Designing a Minibinder for a YraN Family Protein

An arginine, long and positively charged, stands out on a helix of the target, a YraN family protein from Sessilibacter corallicola. The site extends along that helix to neighboring strands and loops. The binder has 69 residues and meets it with two helices.

Target sequence: MIDGKSAEAYALDYLCTQKLVFVEKNYRCRGGEIDLIMLDDSDLVFIEVKFRSYSGYGTAAEMVSVAKQRKIIHATQVFLANHTKYANFNCRFDVFAIEGKQKETMNVSWIKNAFLS

Starting binder: SEREALRKRRAQTKRQVALFRKMLERLREWREGAGGEERREIEEQIEAIRAQIESLERALEESEEELRQ

Predicted starting complex, target first:
């Protein structure tokens, strides 16, 4: 059975097989958090990991509420202010959606540029 | 060359400013539908991002002068 913590580990492993480079996980600041931060070539990618046992997926906006998007935006601004080596990187926001109960039967949807594109 | 590196860094900075301006646009839209404490939090976010844009734009102005030399 996969849970939220296992879902983030699965997403990280999956994205590494897609040639993305790990930067940070579970970044937290006052008022916000980001599940995964990775590099895709010259893009700094901020990733929200979603896990559901069953259900169809809607648009990226339907999967990440306005309140959550605002918190992600805040955490992104704080991250960039505290990590000046990334100050001039292109940034994007992705959603990594996992549906299913077991690893062999899970469906993965990696939605690039899910919001603010 | 040093000038090419500077131009590349300027282009990257311009893209960062564009991202922050999209964030402002979205936050301003959300502010219209918010009240009370949520609205105050959004206004604080807007101000912080505006300050960051101003810093990046100053860096662009300084580097523009370097290109002229």
């Amino acid at each position: 059975m996969i849970d939220g913590k296992s879902a983030e580990a699965y997403a990280l492993d999956y994205l590494c097989t897609q040639k993305l480079v790990f930067v940070e996980k579970n970044y937290r600041c006052r008022g916000g958090e980001i599940d995964l931060i990775m590099l895709d070539d010259s893009d700094l990618v901020f990733i929200e990991v979603k896990f559901r046992s069953y259900s169809g997926y809607g648009t990226a906006a339907e999967m990440v509420s306005v309140a959550k998007q605002r918190k992600i935006i805040h955490a992104t601004q704080v991250f960039l202010a505290n990590h000046t080596k990334y100050a001039n990187f292109n940034c994007r926001f992705d959603v990594f959606a996992i549906e299913g109960k077991q690893k062999e039967t899970m469906n993965v949807s990696w939605i690039k540029n899910a919001f603010l594109s | 060359s040093e000038r090419e590196a500077l131009r590349k860094r300027r282009a990257q900075t311009k893209r960062q400013v564009a991202l922050f301006r999209k964030m402002l646009e979205r936050l301003r839209e959300w502010r219209e539908g918010a009240g009370g404490e949520e609205r105050r939090e959004i206004e604080e976010q807007i101000e912080a991002i505006r300050a960051q844009i101003e810093s990046l734009e100053r860096a662009l102005e300084e580097s523009e002068e370097e290109l002229r030399q």

Every structure and effect here comes from a computer prediction of the interface, not from measurement. Each design edits the incumbent, the best binder so far. Among the residues discussed, those numbered 66 and above are the target's, and the rest are the binder's.

1. Problem: W30, on the binder's first helix, covers target V66, Q69, R70 and I73. E41, on the second, forms a salt bridge with R70. Does W30Y/E41W hurt binding? Solution: Yes, predicted binding suffers badly. No reliable pose emerges. Losing the charge partner of R70 may contribute, as may a hydroxyl near greasy side chains.

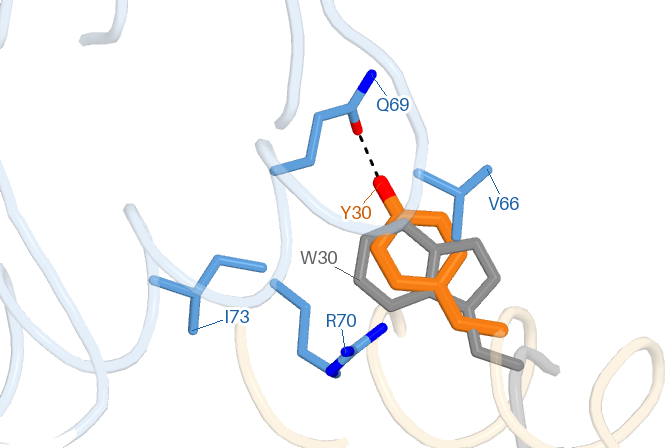
W30Y beside target V66, Q69, R70 and I73, with the old side chain gray, the new one orange and the target blue. Here and below, any dashes link polar atoms that lie close in one sampled model; some don't hold up in repeat predictions, and the text doesn't count them.

2. Problem: On the first helix, Q16 hydrogen-bonds to the backbone of target A87 and F89, while M23 nestles against I73, T76, F93 and L116. True or false: Q16V/M23L changes binding very little. Solution: False; predicted binding deteriorates sharply, and the binder's placement becomes uncertain. Valine's side chain cannot hydrogen-bond, and branched leucine may fit less well than flexible methionine.

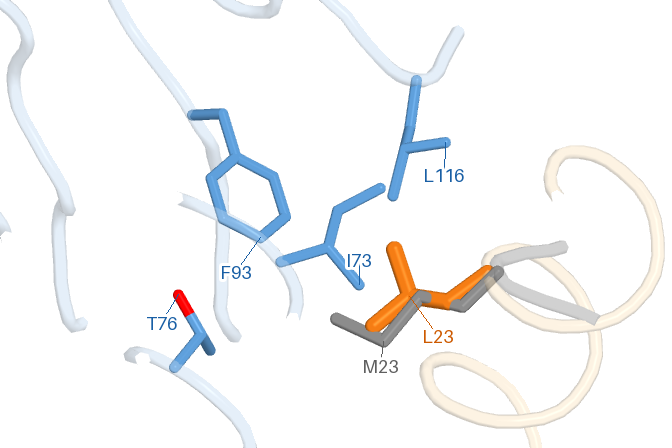
M23L with target I73, T76, F93 and L116.

3. Problem: First-helix F20 rests on target L80, and R26 hydrogen-bonds to Q69 and touches L116. Is binding preserved, improved or reduced following F20L/R26K? Solution: Reduced, in the prediction. L20 makes no lasting contact, and K26 keeps L116 but loses Q69. Shorter reach at either position could be responsible.

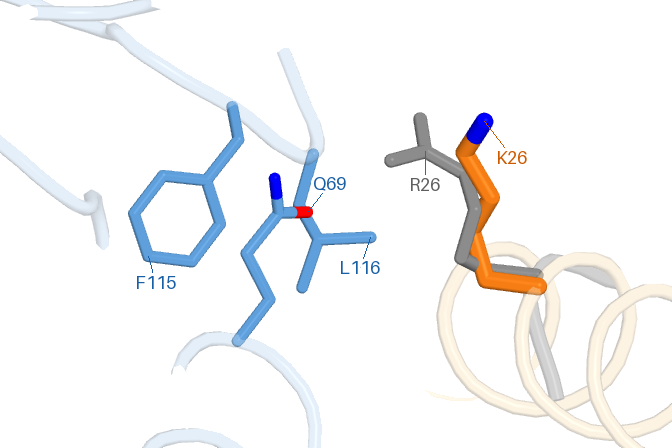
R26K with target Q69, F115 and L116.

4. Problem: First-helix L19 touches C91 on a target strand, a turn from M23 and its largely hydrophobic patch. Say whether L19Y/M23N raises binding. Solution: It doesn't; it greatly lowers predicted binding. The model cannot settle on a pose. Both edits bring polar groups to a greasy surface, where they probably lack partners.

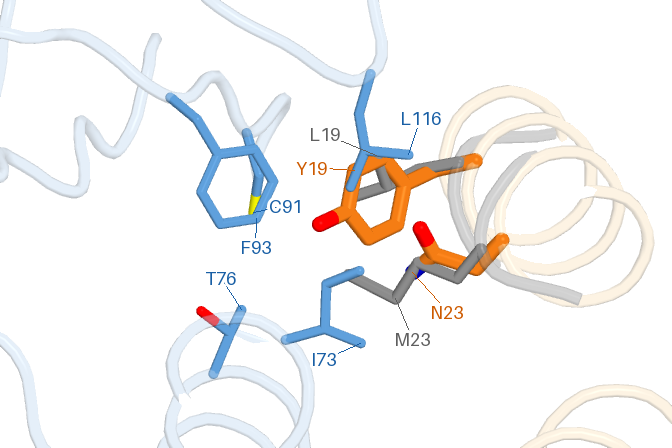
L19Y/M23N laid onto the incumbent's pose, with target I73, T76, C91, F93 and L116.

5. Problem: First-helix Q12 leans on target loop residue N88, and W30 spans V66, Q69, R70 and I73. Is Q12G/W30L a gain or a loss? Solution: Seemingly a gain in predicted binding, so it becomes the incumbent. The G12 backbone hydrogen-bonds to N88, L30 keeps V66 and Q69, and R26 and L27 now reach I73, though some contacts fade, including F20's with L80. Trimming either side chain may let the helix settle differently.

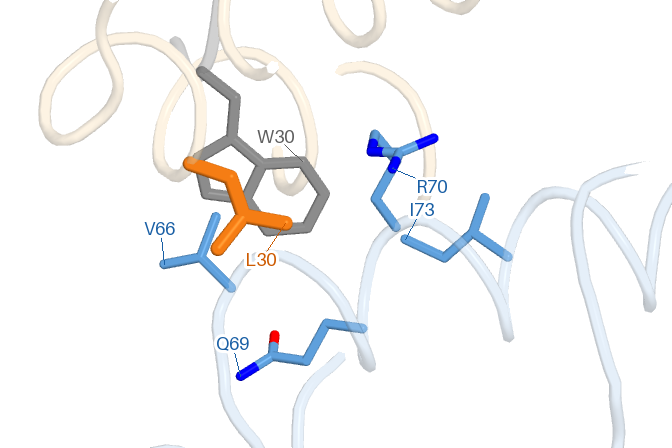
W30L with target V66, Q69, R70 and I73.

6. Problem: First-helix A11 grazes target N88, and L19 meets C91. What is your verdict on A11T/L19G: a help, a hindrance or neither? Solution: A serious hindrance to predicted binding. Neither new residue stays in contact, and new contacts from Q16 to A87 and F20 to L80 do not compensate. Glycine probably leaves a gap over C91 and loosens the helix.

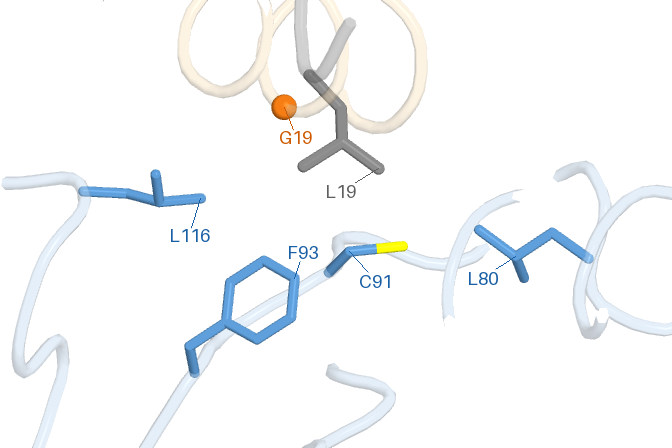
L19G with target L80, C91, F93 and L116.

7. Problem: M23 now sits against target I73, T76 and F93, and L30 against V66 and Q69. Does M23I/L30H hurt binding? Solution: Yes, the predicted loss is large. No trustworthy pose remains. Isoleucine branches near the backbone and may not follow methionine's path, while histidine may be too polar for V66.

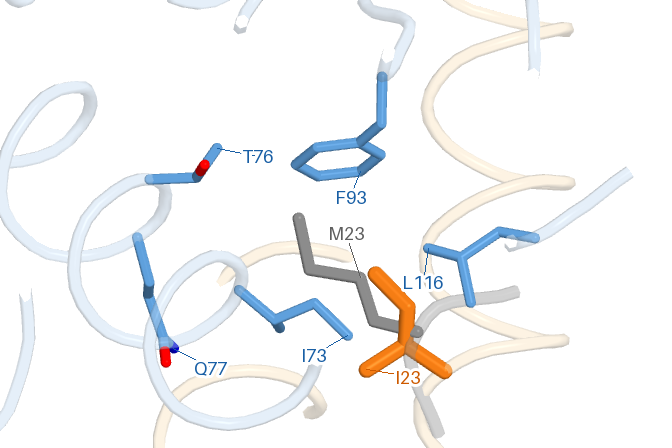
M23I with target I73, T76, Q77, F93 and L116.

8. Problem: The G12 backbone bonds to target N88, and second-helix E38 lies against V66 and A67. True or false: G12D/E38V changes binding very little. Solution: False; modelled binding falls steeply. D12 touches A87 and N88 without the hydrogen bond, and V38 only brushes V66. Aspartate may sit poorly against the loop, and valine removes a negative charge near R70.

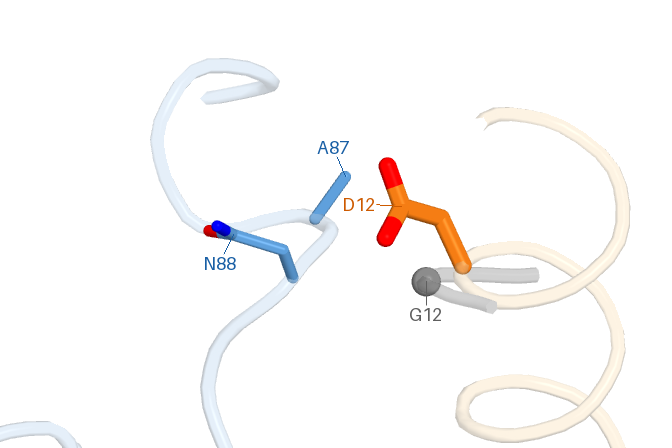
G12D with target A87 and N88.

9. Problem: A11 still skims target N88, and L19 touches C91. Is binding preserved, improved or reduced following A11V/L19F? Solution: Improved, by prediction, and this is the new incumbent. F19 spreads across T76, C91, R92, F93 and L116, and Q16 gains a bond to the Y86 backbone, although G12 loses its bond to N88. V11 has no steady contact, so the likelier cause is the ring filling space that leucine left empty.

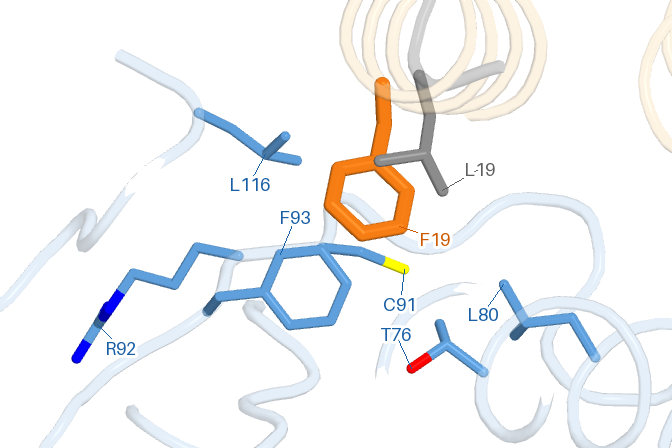
L19F with target T76, L80, C91, R92, F93 and L116.

10. Problem: First-helix R15 lies along target N90, while R26 bonds to Q69 and touches I73 and L116. Say whether R15F/R26S raises binding. Solution: It doesn't; predicted binding is about flat, and the incumbent stays. F15 keeps N90, while S26 loses the bond and hardly reaches I73 or L116. Either both arginines are dispensable or the edits offset each other.

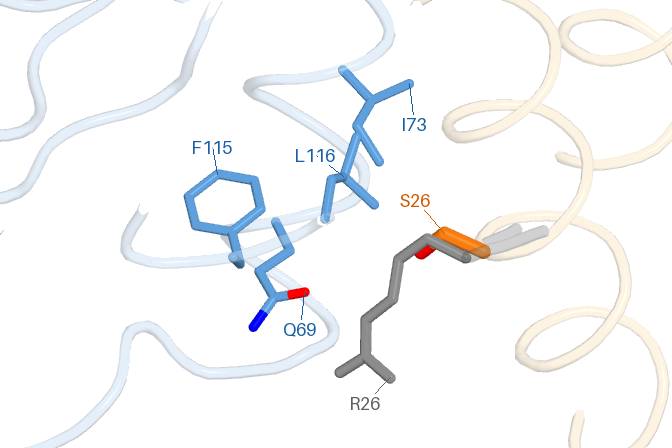
R26S with target Q69, I73, F115 and L116.

11. Problem: F19 and M23 cover the patch around target F93, and E38 now only grazes V66 and R70. Is F19Y/M23L/E38L a gain or a loss? Solution: Seemingly a heavy loss in predicted binding, with no dependable pose. A buried hydroxyl at 19 or branching at 23 could explain it, echoing earlier designs, but neither is tested alone.

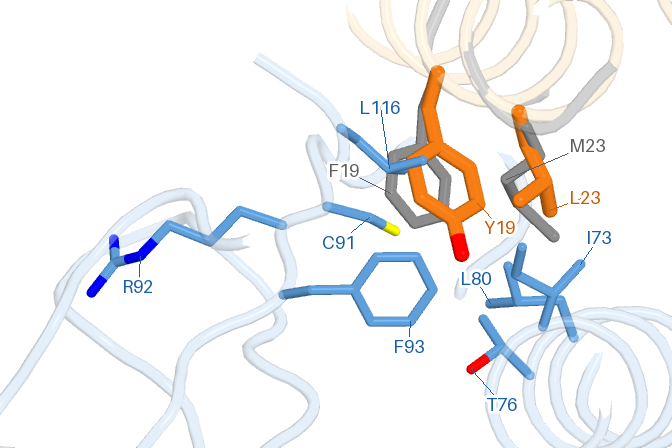
F19Y/M23L laid onto the incumbent's pose, with target I73, T76, L80, C91, R92, F93 and L116.

12. Problem: Q16 bonds to the backbone of target Y86 and F89 and touches A87. Second-helix I49 rests on Q77. Is Q16W/I49Q a help, a hindrance or neither? Solution: A hindrance, the model suggests. W16 lies against L80, Y86 and A87 without those bonds, and Q49 keeps Q77. Added bulk seems a poor substitute for an amide that pairs with exposed backbone.

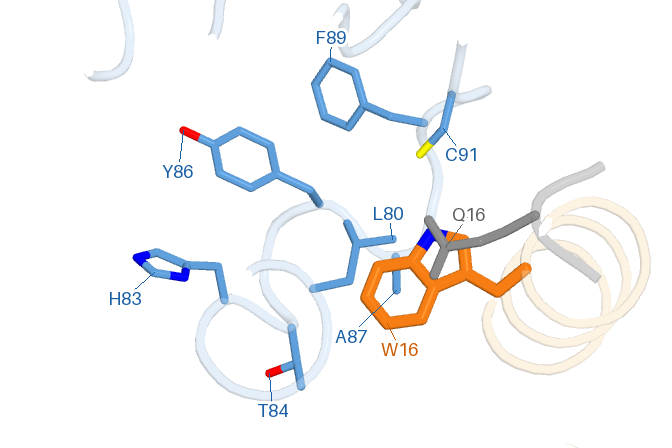
Q16W with target L80, H83, T84, Y86, A87, F89 and C91.

13. Problem: Q16 holds the target's loop backbone, F19 covers the patch around C91, and first-helix L27 touches I73. Does Q16V/F19V/L27M hurt binding? Solution: Yes, predicted binding drops severely. The pose becomes unreliable, plausibly because the valines give up both the hydrogen bonds and the ring's broad contact.

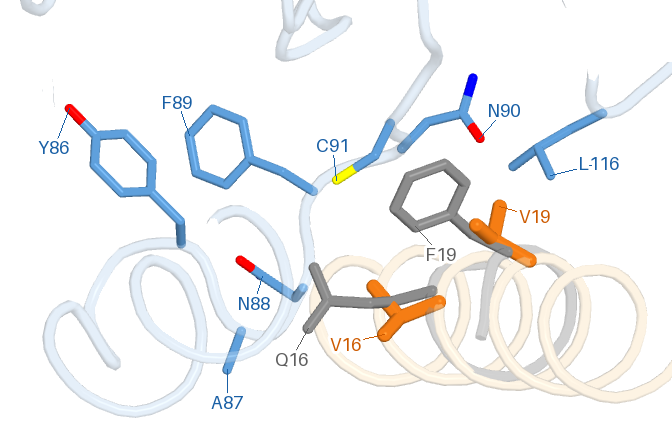
F19V/Q16V laid onto the incumbent's pose, with target Y86, A87, N88, F89, N90, C91 and L116.

14. Problem: First-helix T13 skims target A87 and N88, F19 reaches from T76 to L116, and L27 meets I73. True or false: T13R/F19V/L27V changes binding very little. Solution: False; computed binding is far weaker. R13 grazes N88 and V27 keeps I73, but V19 retains only C91. Hydrogen bonds from Q16 to Y86 and Q52 to Q77 also vanish. Shrinking position 19 is the likeliest cause.

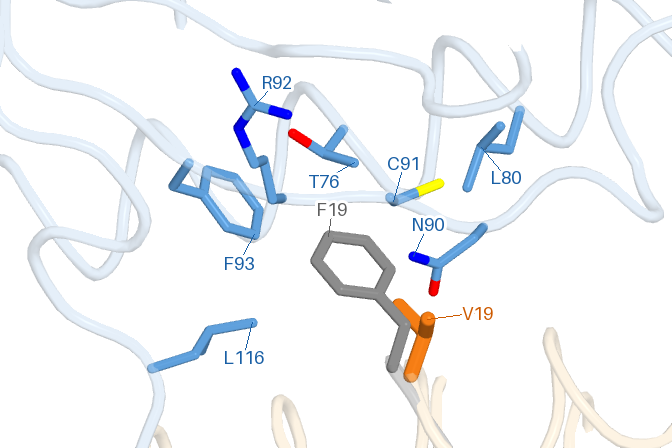
F19V with target T76, L80, N90, C91, R92, F93 and L116.

15. Problem: R26 bonds to target Q69 and lies over I73 and L116, while second-helix I42 supports R70. Is binding preserved, improved or reduced following R26E/I42V? Solution: Reduced, as modelled. E26 keeps I73 and L116 but loses Q69. V42 still touches R70, but Q45 loses its bond to that residue's backbone. Since serine at 26 is tolerated in design 10, the negative charge or the smaller valine may matter more than the lost Q69 bond.

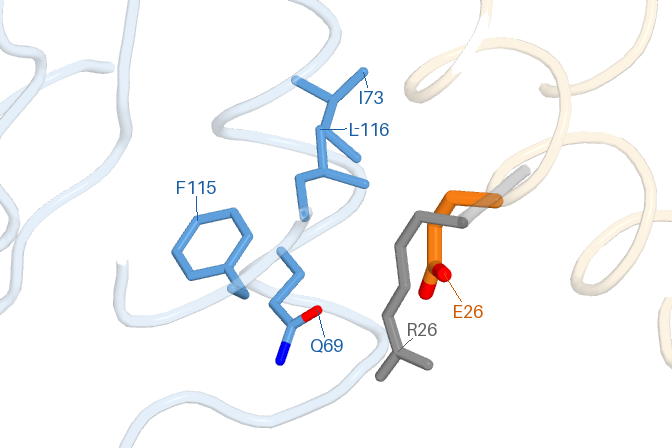
R26E with target Q69, I73, F115 and L116.

16. Problem: On the second helix, I42 lies against target R70, and L56 brushes A87. Say whether I42L/L56I raises binding. Solution: It doesn't; it lowers predicted binding. L42 keeps R70, I56 makes no steady contact, and Q52 slips off A81. These small shifts do not clearly explain the loss.

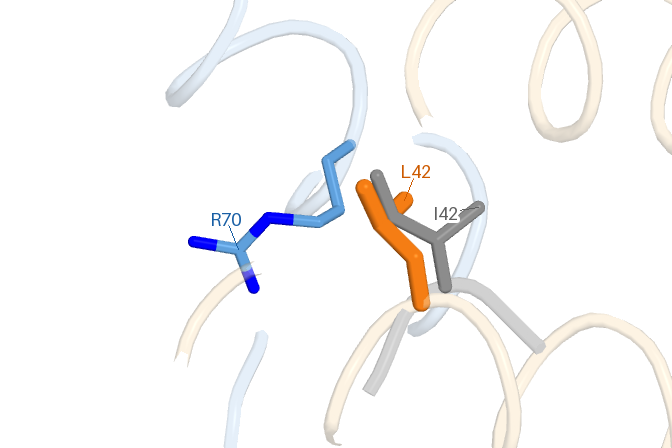
I42L with target R70.

17. Problem: R15 touches target N90, and L30 touches V66 and R70. Second-helix Q52 bonds to Q77 and meets A81. Is R15L/L30F/Q52H a gain or a loss? Solution: Seemingly a gain in predicted binding, and it replaces the incumbent. L15 keeps N90, F30 adds Q69, and H52 preserves the Q77 bond while adding L80. R26 also bonds to the F115 backbone. The rings probably cover more of the target helix, though no edit can be credited alone.

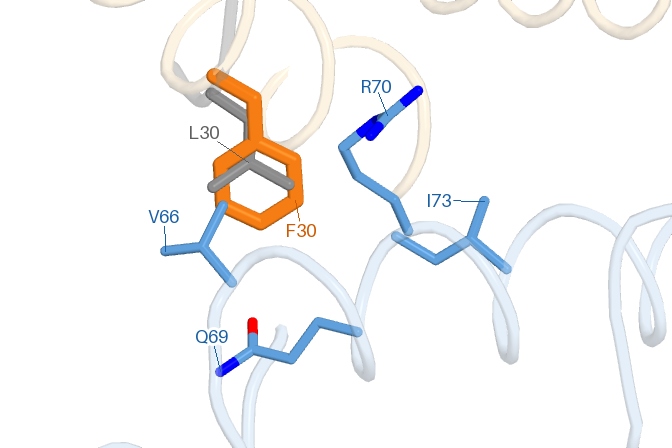
L30F with target V66, Q69, R70 and I73.

Design 17 is the best overall, with a confidently modelled interface and far better predicted binding than the start. It carries A11V/Q12G/R15L/L19F/W30F/Q52H.

Final binder: SEREALRKRRVGTKLQVAFFRKMLERLREFREGAGGEERREIEEQIEAIRAHIESLERALEESEEELRQ

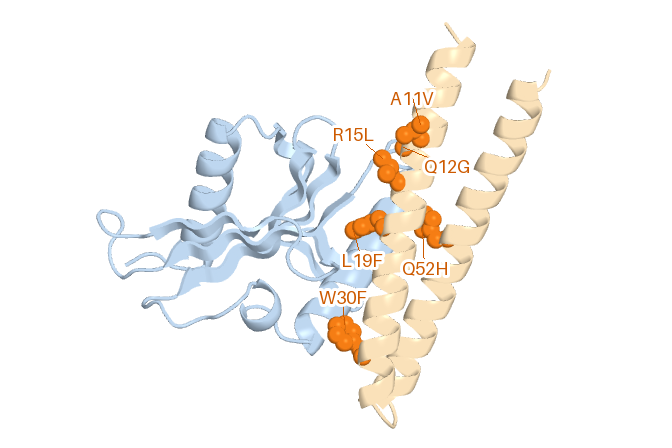
The final complex, with the target pale blue, the binder pale orange and side chains that differ from the start as orange spheres.

What does this target want? The predictions favor a hydrophobic center on the first helix: phenylalanine at 19 over target C91 and F93, and methionine at 23 against I73, F93 and L116. They favor glutamine at 16 to pair with the loop backbone, and a nonpolar leucine or phenylalanine at 30 beside V66. On the second helix, the best design surrounds target R70 with acidic E38 and E41, hydrophobic I42 and hydrogen-bonding Q45, and places I49 and H52 by Q77. Position 15 appears to accept varied side chains.

The predictions disfavor designs with glycine, valine or tyrosine at 19, leucine, isoleucine or asparagine at 23, tyrosine or histidine at 30, valine or tryptophan at 16, or an acid at 12 or 26. Because every design combines edits, each single-position preference remains an inference.